Mutating a minibinder against a Mycoplasmopsis fermentans protein

The target is the gamma-glutamylcyclotransferase AIG2-like domain-containing protein from Mycoplasmopsis fermentans.

Target sequence: MKKYYIAYGSNLNSGHMENLCPSAKFLGKVILNNFSLSFEGEKDRCYLNIRKVKDKNIEVGVFELNDKDIFKLDEYEDYPFLYKKEDIEIELNSKKIKAFYYYMDCGYSPCKPNKEYVEMCLKGYQDCSIKKEQLREILYK

Starting minibinder: MSEDEEERREEALLRYEVALDYLFRRAAELARSDDPDNREHARDMFERAVRINERFVENDGLSADVLEEAYEEMKDDLRELKRLLGHPYA

Modelled complex:
């Protein structure tokens, strides 16, 4: 069964994603309306999160995954502990599809990510033709 | 075996295989740490993974229940490996 995954961080990095999900197919970028990104974390770990925020829009990448890729990704994201999953309807190439994204639940705080993580995400943004300003803007908060 | 039970077993097998492969690869990465406590953790995780794998091989044709139990035995080590190795999430 085809499943669609929304990536907004380091999983946009093509080399990283090829290792993590070898059968994944990048389908393109889309705009998510009423979403924003933030760096959030627990203890000594700080990573990207996505939140529903009125009147904010972000660019994200969409991948087609098989079941084996999804099991690898769930394990990689420490699902369902650090990251939860949510389905949403998006429009890709004039077609409505159901896609899922990972998000951190309540109880995490804003934080400053390490340099290597940010560089990995920025490379992913470049790989997917997503505006780097989207990530840079949240780094100075 | 019913089709529903076969589907459950296939899902459990896939989840188990993915988790075990991850555990071996990341424990091997942790074993190269400069920190001797991390190297000891890696050895313990390797030993557990080997025992889990040997039990599975010796019981070919395992049920979904057994495969799910084997996965549950790995979960704490998987989480600890991500914590110790600095894992780039999302």
């Amino acid at each position: 069964m085809k499943k669609y995954y929304i990536a907004y961080g380091s999983n946009l990095n093509s080399g990283h994603m090829e290792n993590l999900c070898p059968s994944a197919k990048f389908l393109g970028k889309v705009i998510l309306n009423n979403f924003s990104l933030s760096f959030e974390g627990e203890k000594d770990r700080c990573y990207l999160n996505i939140r529903k925020v009125k009147d904010k829009n972000i660019e994200v990448g969409v991948f087609e995954l098989n079941d084996k890729d999804i099991f690898k990704l769930d394990e990689y994201e420490d699902y369902p502990f650090l990251y939860k999953k949510e389905d949403i309807e998006i429009e890709l190439n004039s077609k409505k599809i159901k896609a899922f994204y990972y998000y951190m639940d309540c109880g995490y705080s804003p934080c400053k990510p390490n340099k290597e993580y940010v560089e990995m995400c920025l490379k992913g943004y470049q790989d997917c033709s997503i505006k780097k300003e989207q990530l840079r803007e949240i780094l100075y908060k | 075996m019913s089709e529903d039970e076969e589907e459950r077993r296939e899902e459990a097998l896939l989840r188990y295989e993915v988790a075990l492969d991850y555990l071996f690869r990341r424990a091997a990465e942790l074993a190269r740490s400069d920190d001797p406590d991390n190297r000891e953790h890696a050895r313990d995780m390797f030993e557990r993974a080997v025992r889990i794998n040997e039990r599975f091989v010796e019981n070919d044709g395992l049920s979904a229940d057994v495969l799910e139990e084997a996965y549950e035995e790995m979960k704490d080590d998987l989480r600890e490996l991500k914590r110790l190795l600095g894992h780039p999430y999302a």

Every structure and binding outcome here is computed, and none has been measured.

Round 1. The V18I variant is predicted to bind the target about as tightly as the starting design, our first reference. The starting design cannot be placed reliably on the target. In the variant, I18 in the binder's first helix rests against target K72, but the extra carbon brings no clear gain, so the reference stands.

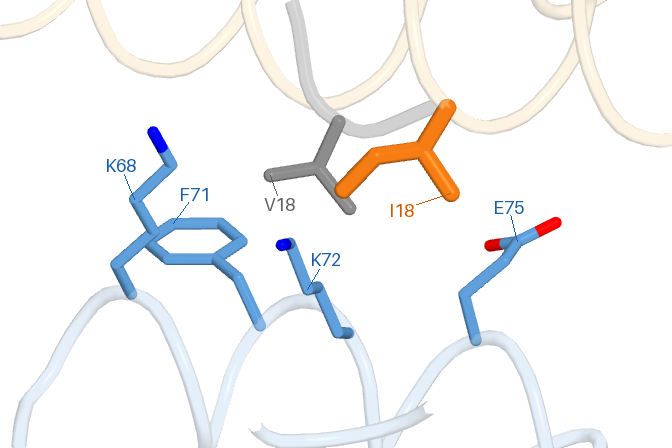
V18I near target K68, F71, K72 and E75, with the old side chain in gray, the new one in orange and target residues in blue. In every panel, a dashed line is a polar contact in that particular model; a bond that most other predictions lack is treated as absent in the text.

Round 2. On this prediction, L14I/H87K/Y89V would make binding weaker. The mutations reshape a leucine in the first helix and replace two rings in the binder's C-terminal tail. Neither design docks convincingly, so no contact explains the loss, and all three are dropped.

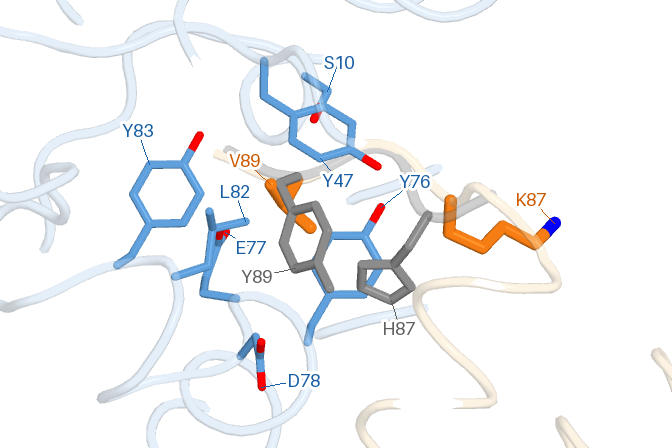
Y89V and H87K, with target Y47, Y76, E77 and Y83 among the residues shown.

Round 3. Consider K75M/L78G/A90P. Relative to the reference, the predicted affinity is lowered. Glycine may destabilize the binder's third helix, and proline removes the last residue's backbone NH. With the binding mode still uncertain, these remain guesses, and the set is discarded.

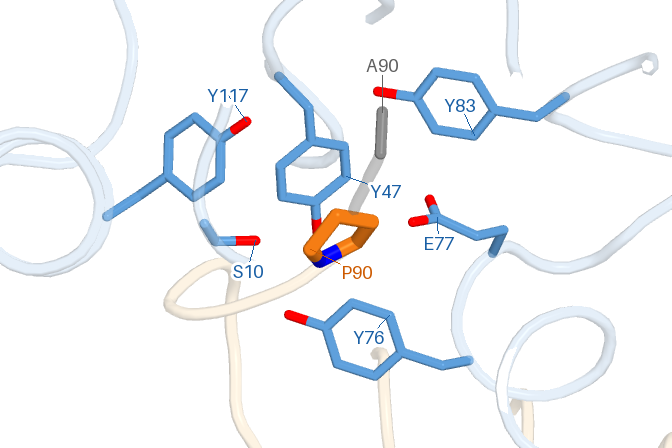
A90P near target S10, E77 and Y83, with the old binder laid onto the new pose.

Round 4. When you put Y89I into the binder, computed affinity for the target falls. The tail trades an aromatic ring and its hydroxyl for a smaller, branched side chain. There is no trustworthy complex to show why this matters, and the tyrosine stays.

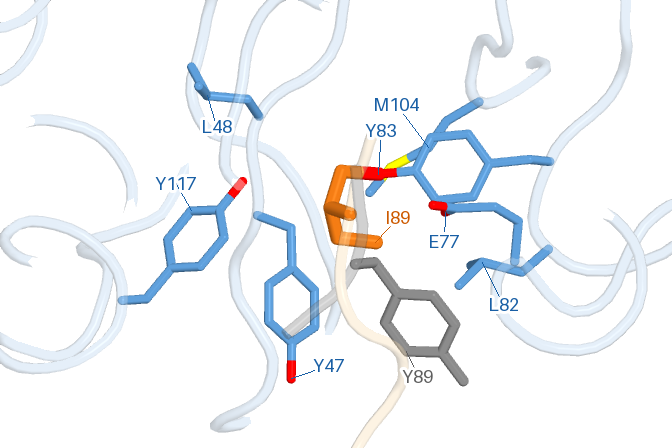
Y89I beside target Y47, E77, L82 and Y83.

Round 5. The modelled complex with the Y71G/R83H/P88R variant is less tight than the reference. Two mutations lie in the third helix, and the other swaps a rigid tail proline for a flexible, charged residue. The placement remains unresolved and their effects cannot be separated. None is kept.

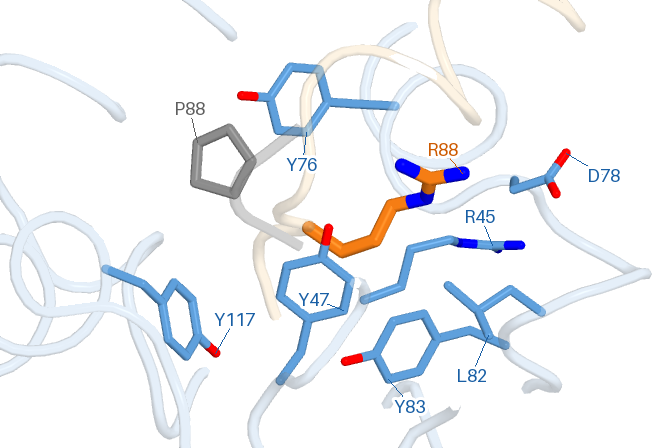
P88R, shown with target R45, Y76, D78 and Y117.

Round 6. On this prediction, A90D would weaken binding. Aspartate adds bulk and negative charge at the binder's last position. Neither version has dependable contacts to account for the result, and the reference is unchanged.

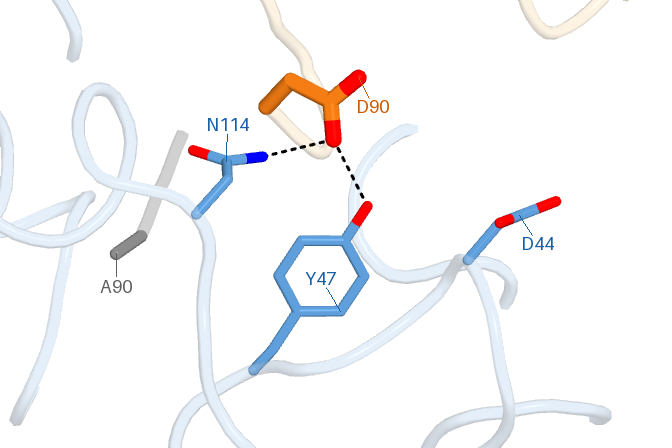
A90D near target D44, Y47 and N114, with the old binder laid onto the new pose.

Round 7. Consider Y22F. The binder's predicted affinity is raised, and the complex now has a credible arrangement, with F22 in the first helix lying against target E75 and Y76. Only a hydroxyl is removed, which suggests that this site suits a nonpolar ring better than one with a polar tip. Y22F becomes the reference.

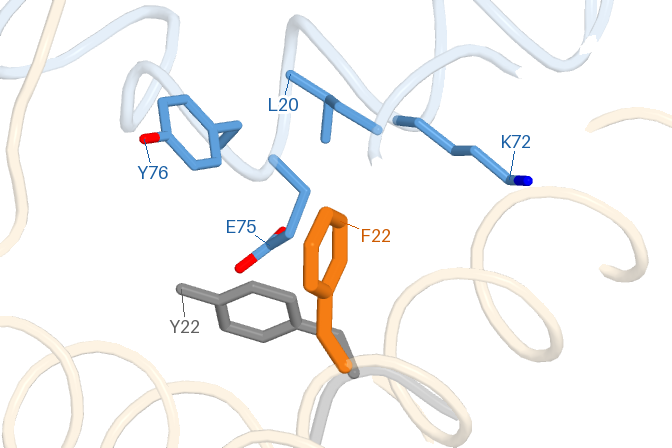
Y22F among target L20, K72, E75 and Y76.

Round 8. With A90H in the binder, predicted affinity falls. In the reference, binder A90 nestles against target Y8 and Y83, while its backbone hydrogen-bonds to the backbone of target G9 and S10 and also to E77. Histidine leaves the docking uncertain, probably because this snug site has little room for a ring. Alanine is retained.

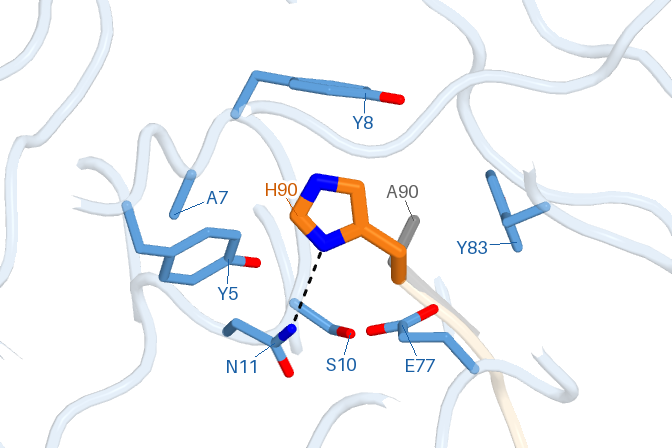
A90H surrounded by target Y8, S10, N11, E77 and Y83.

Round 9. The Y71K variant is predicted to bind far more tightly than the reference. On the binder's third helix, the tyrosine's hydrogen bond to target E75 gives way to a lysine salt bridge. Binder R15 also gains a salt bridge with target D74, and binder R79 comes against target D78. A positive charge plausibly suits this acidic stretch and helps seat both helices. Y71K joins the reference.

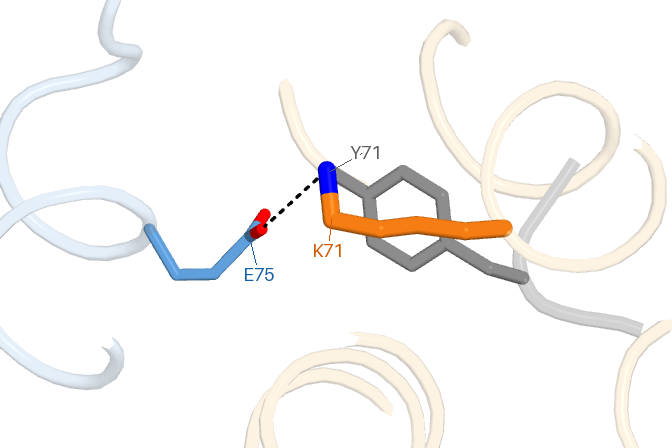
Y71K facing target E75.

Round 10. On this prediction, K75Q would strengthen binding. The binder's K75, in the third helix, has no lasting contact with the target, and glutamine only grazes target E75 and D78. Binder K82 newly leans against target Y76. These modest changes do not fully explain the gain, but they show that lysine is not always preferred near acidic residues. K75Q is carried forward.

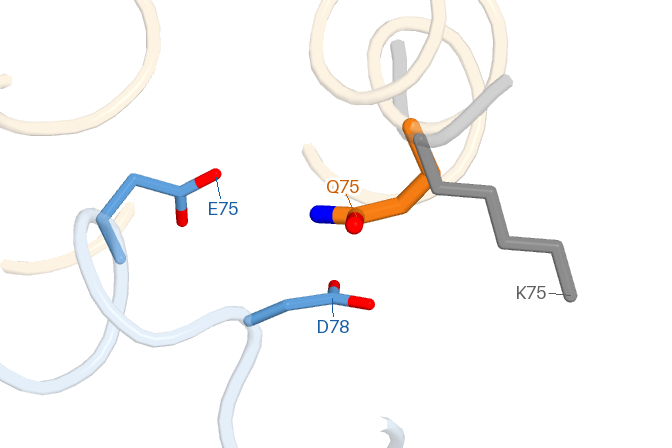
K75Q next to target E75 and D78.

Round 11. Consider N59E. Its computed affinity is far below that of the reference, and the binder no longer has a reliable placement. Binder N59 sits in a loop with no persistent target contact, so the interface offers no explanation. An added charge between binder E58 and D60 might disturb that loop. The mutation is dropped.

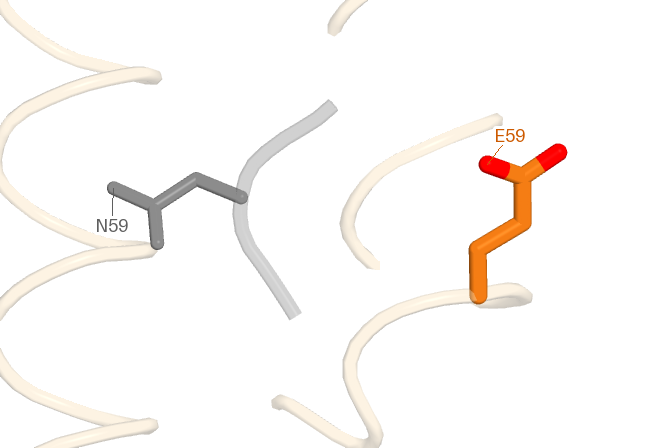
N59E with the variant laid onto the earlier design's pose, where no target residue is close enough to draw.

Round 12. When you put D60G/K71R/K82S into the binder, predicted affinity falls sharply. Loop position 60 stays out of contact, and R71 preserves the salt bridge with target E75. In the third helix, S82 loses the lysine's hydrogen bond to the backbone of target E75 and its contact with target Y76. Binder P88 also loses its backbone hydrogen bond to target S10. The short serine is a plausible cause, though it is not tested alone, and the reference stands.

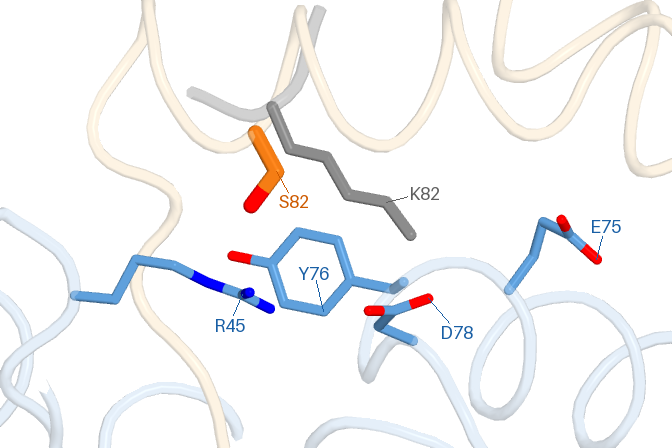
K82S near target R45, E75, Y76 and D78.

Round 13. The complex with the L14I variant is modelled as about as tight as the reference. Both side chains reach from the binder's first helix to target F71, so this hydrophobic contact seems to tolerate either branching pattern. Leucine stays.

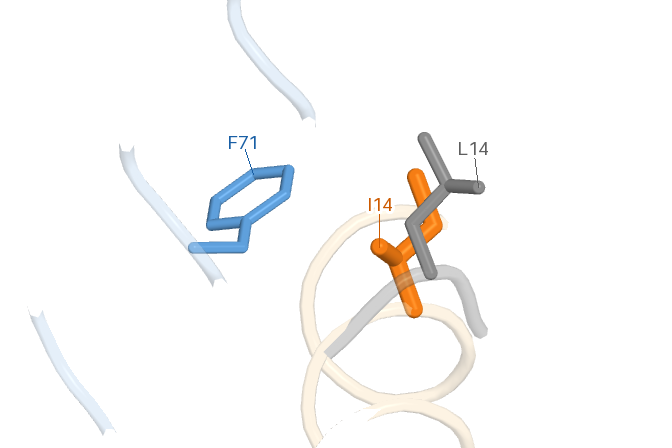
L14I against target F71.

Round 14. On this prediction, L14I/V18H/Y89H would make binding much weaker, and the complex becomes poorly defined. In the reference, binder V18 lies against target F71 and K72. Binder Y89 fits among target Y47, Y76, E77, L82 and Y83, with a backbone hydrogen bond to target Y117. Since L14I alone changes little, suspicion falls on one or both histidines, which bring polar rings into largely hydrophobic contacts. The set is discarded.

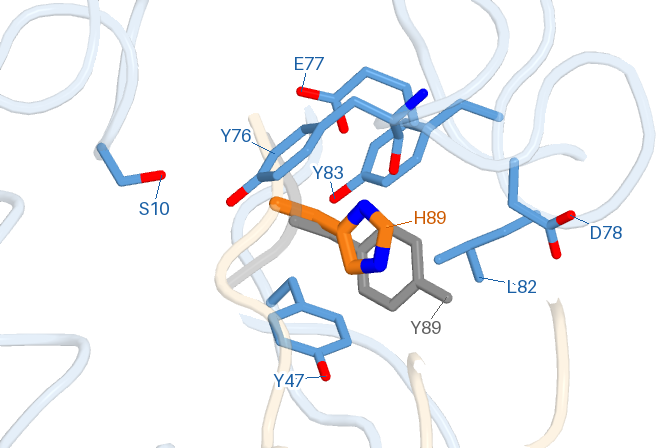
Y89H among target Y47, Y76, E77, L82 and Y83.

Round 15. Consider V18I/F56Y/K82R. Relative to the reference, predicted affinity is raised. Binder I18 keeps the valine's contacts with target F71 and K72, and position 56 in the second helix stays off the interface. R82 keeps the hydrogen bond to the backbone of target E75 and exchanges contact with Y76 for a salt bridge to D78.

Elsewhere, binder F22 extends its contacts to target L20 and K72, and binder A90 adds a backbone hydrogen bond to target N11. Binder R79 leaves target F81, H87 loses its bond to target Y47, and R15 moves away from the like charge of target K85. The new salt bridge is an attractive explanation, but no mutation can be credited alone. All three enter the reference.

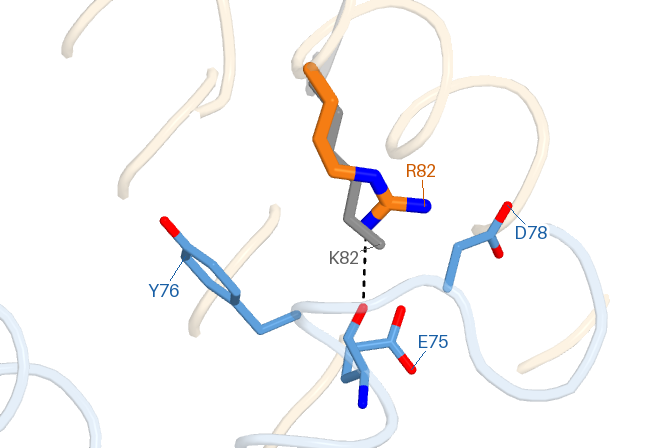
K82R beside target E75, Y76 and D78.

Round 16. With R82H in the binder, computed affinity falls. Histidine keeps neither the hydrogen bond to the backbone of target E75 nor the salt bridge to D78, and binder A90 loses its bond to target N11. Like serine, it probably lacks the reach and steady positive charge this position calls for. Arginine stays.

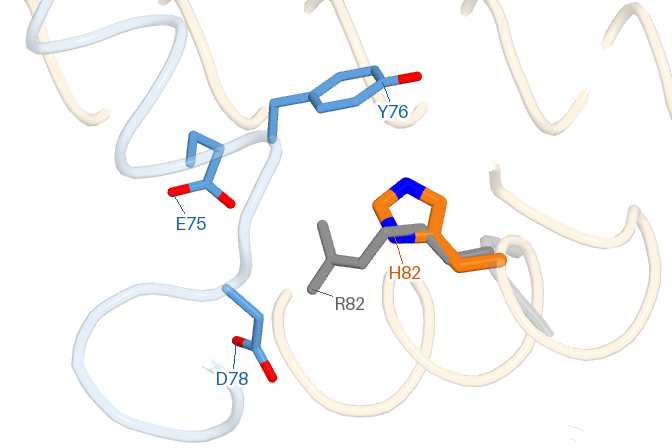
R82H near target E75, Y76 and D78.

The best design is the round 15 variant, V18I/Y22F/F56Y/Y71K/K75Q/K82R. It is predicted to bind far better than the starting design, with a confidently modelled interface.

Final minibinder: MSEDEEERREEALLRYEIALDFLFRRAAELARSDDPDNREHARDMFERAVRINERYVENDGLSADVLEEAKEEMQDDLRELRRLLGHPYA

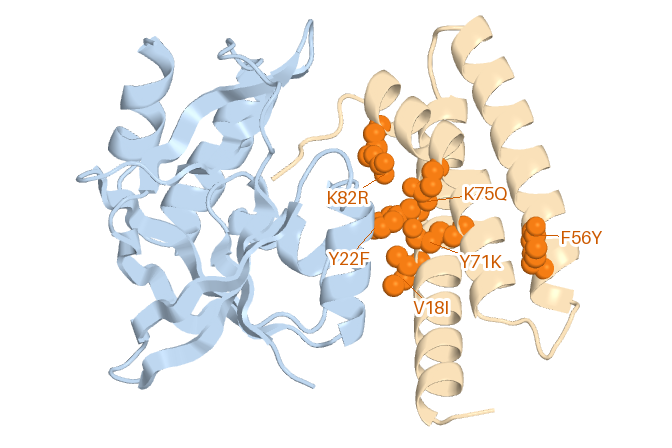
The final complex, with the target in pale blue, the binder in pale orange and the side chains that differ from the start as orange spheres.

The predictions favor a binder that covers the target's helix around F71 to Y76 and anchors its tail beside the Y8 to N11 segment. On the binder's first helix, they favor leucine or isoleucine at 14 and valine or isoleucine at 18, against target F71. At 22 they prefer phenylalanine to tyrosine, against target L20, K72, E75 and Y76.

The target's acidic residues call for long, positive side chains, with binder R15 pairing with target D74, K71 with E75, and R79 and R82 with D78. Binder position 75 does better with neutral glutamine, which hydrogen-bonds to target E75 in the final model.

In the tail, the models favor keeping H87 against target Y76, P88 against Y117 and M120, and the Y89 ring among Y47, L82 and Y83. A small alanine at 90 appears to let the backbone bond to target G9, S10 and N11. The predictions argue against larger residues at 90, smaller ones at 89, shorter ones at 82, and glutamate at 59, even though that position has no steady contact with the target.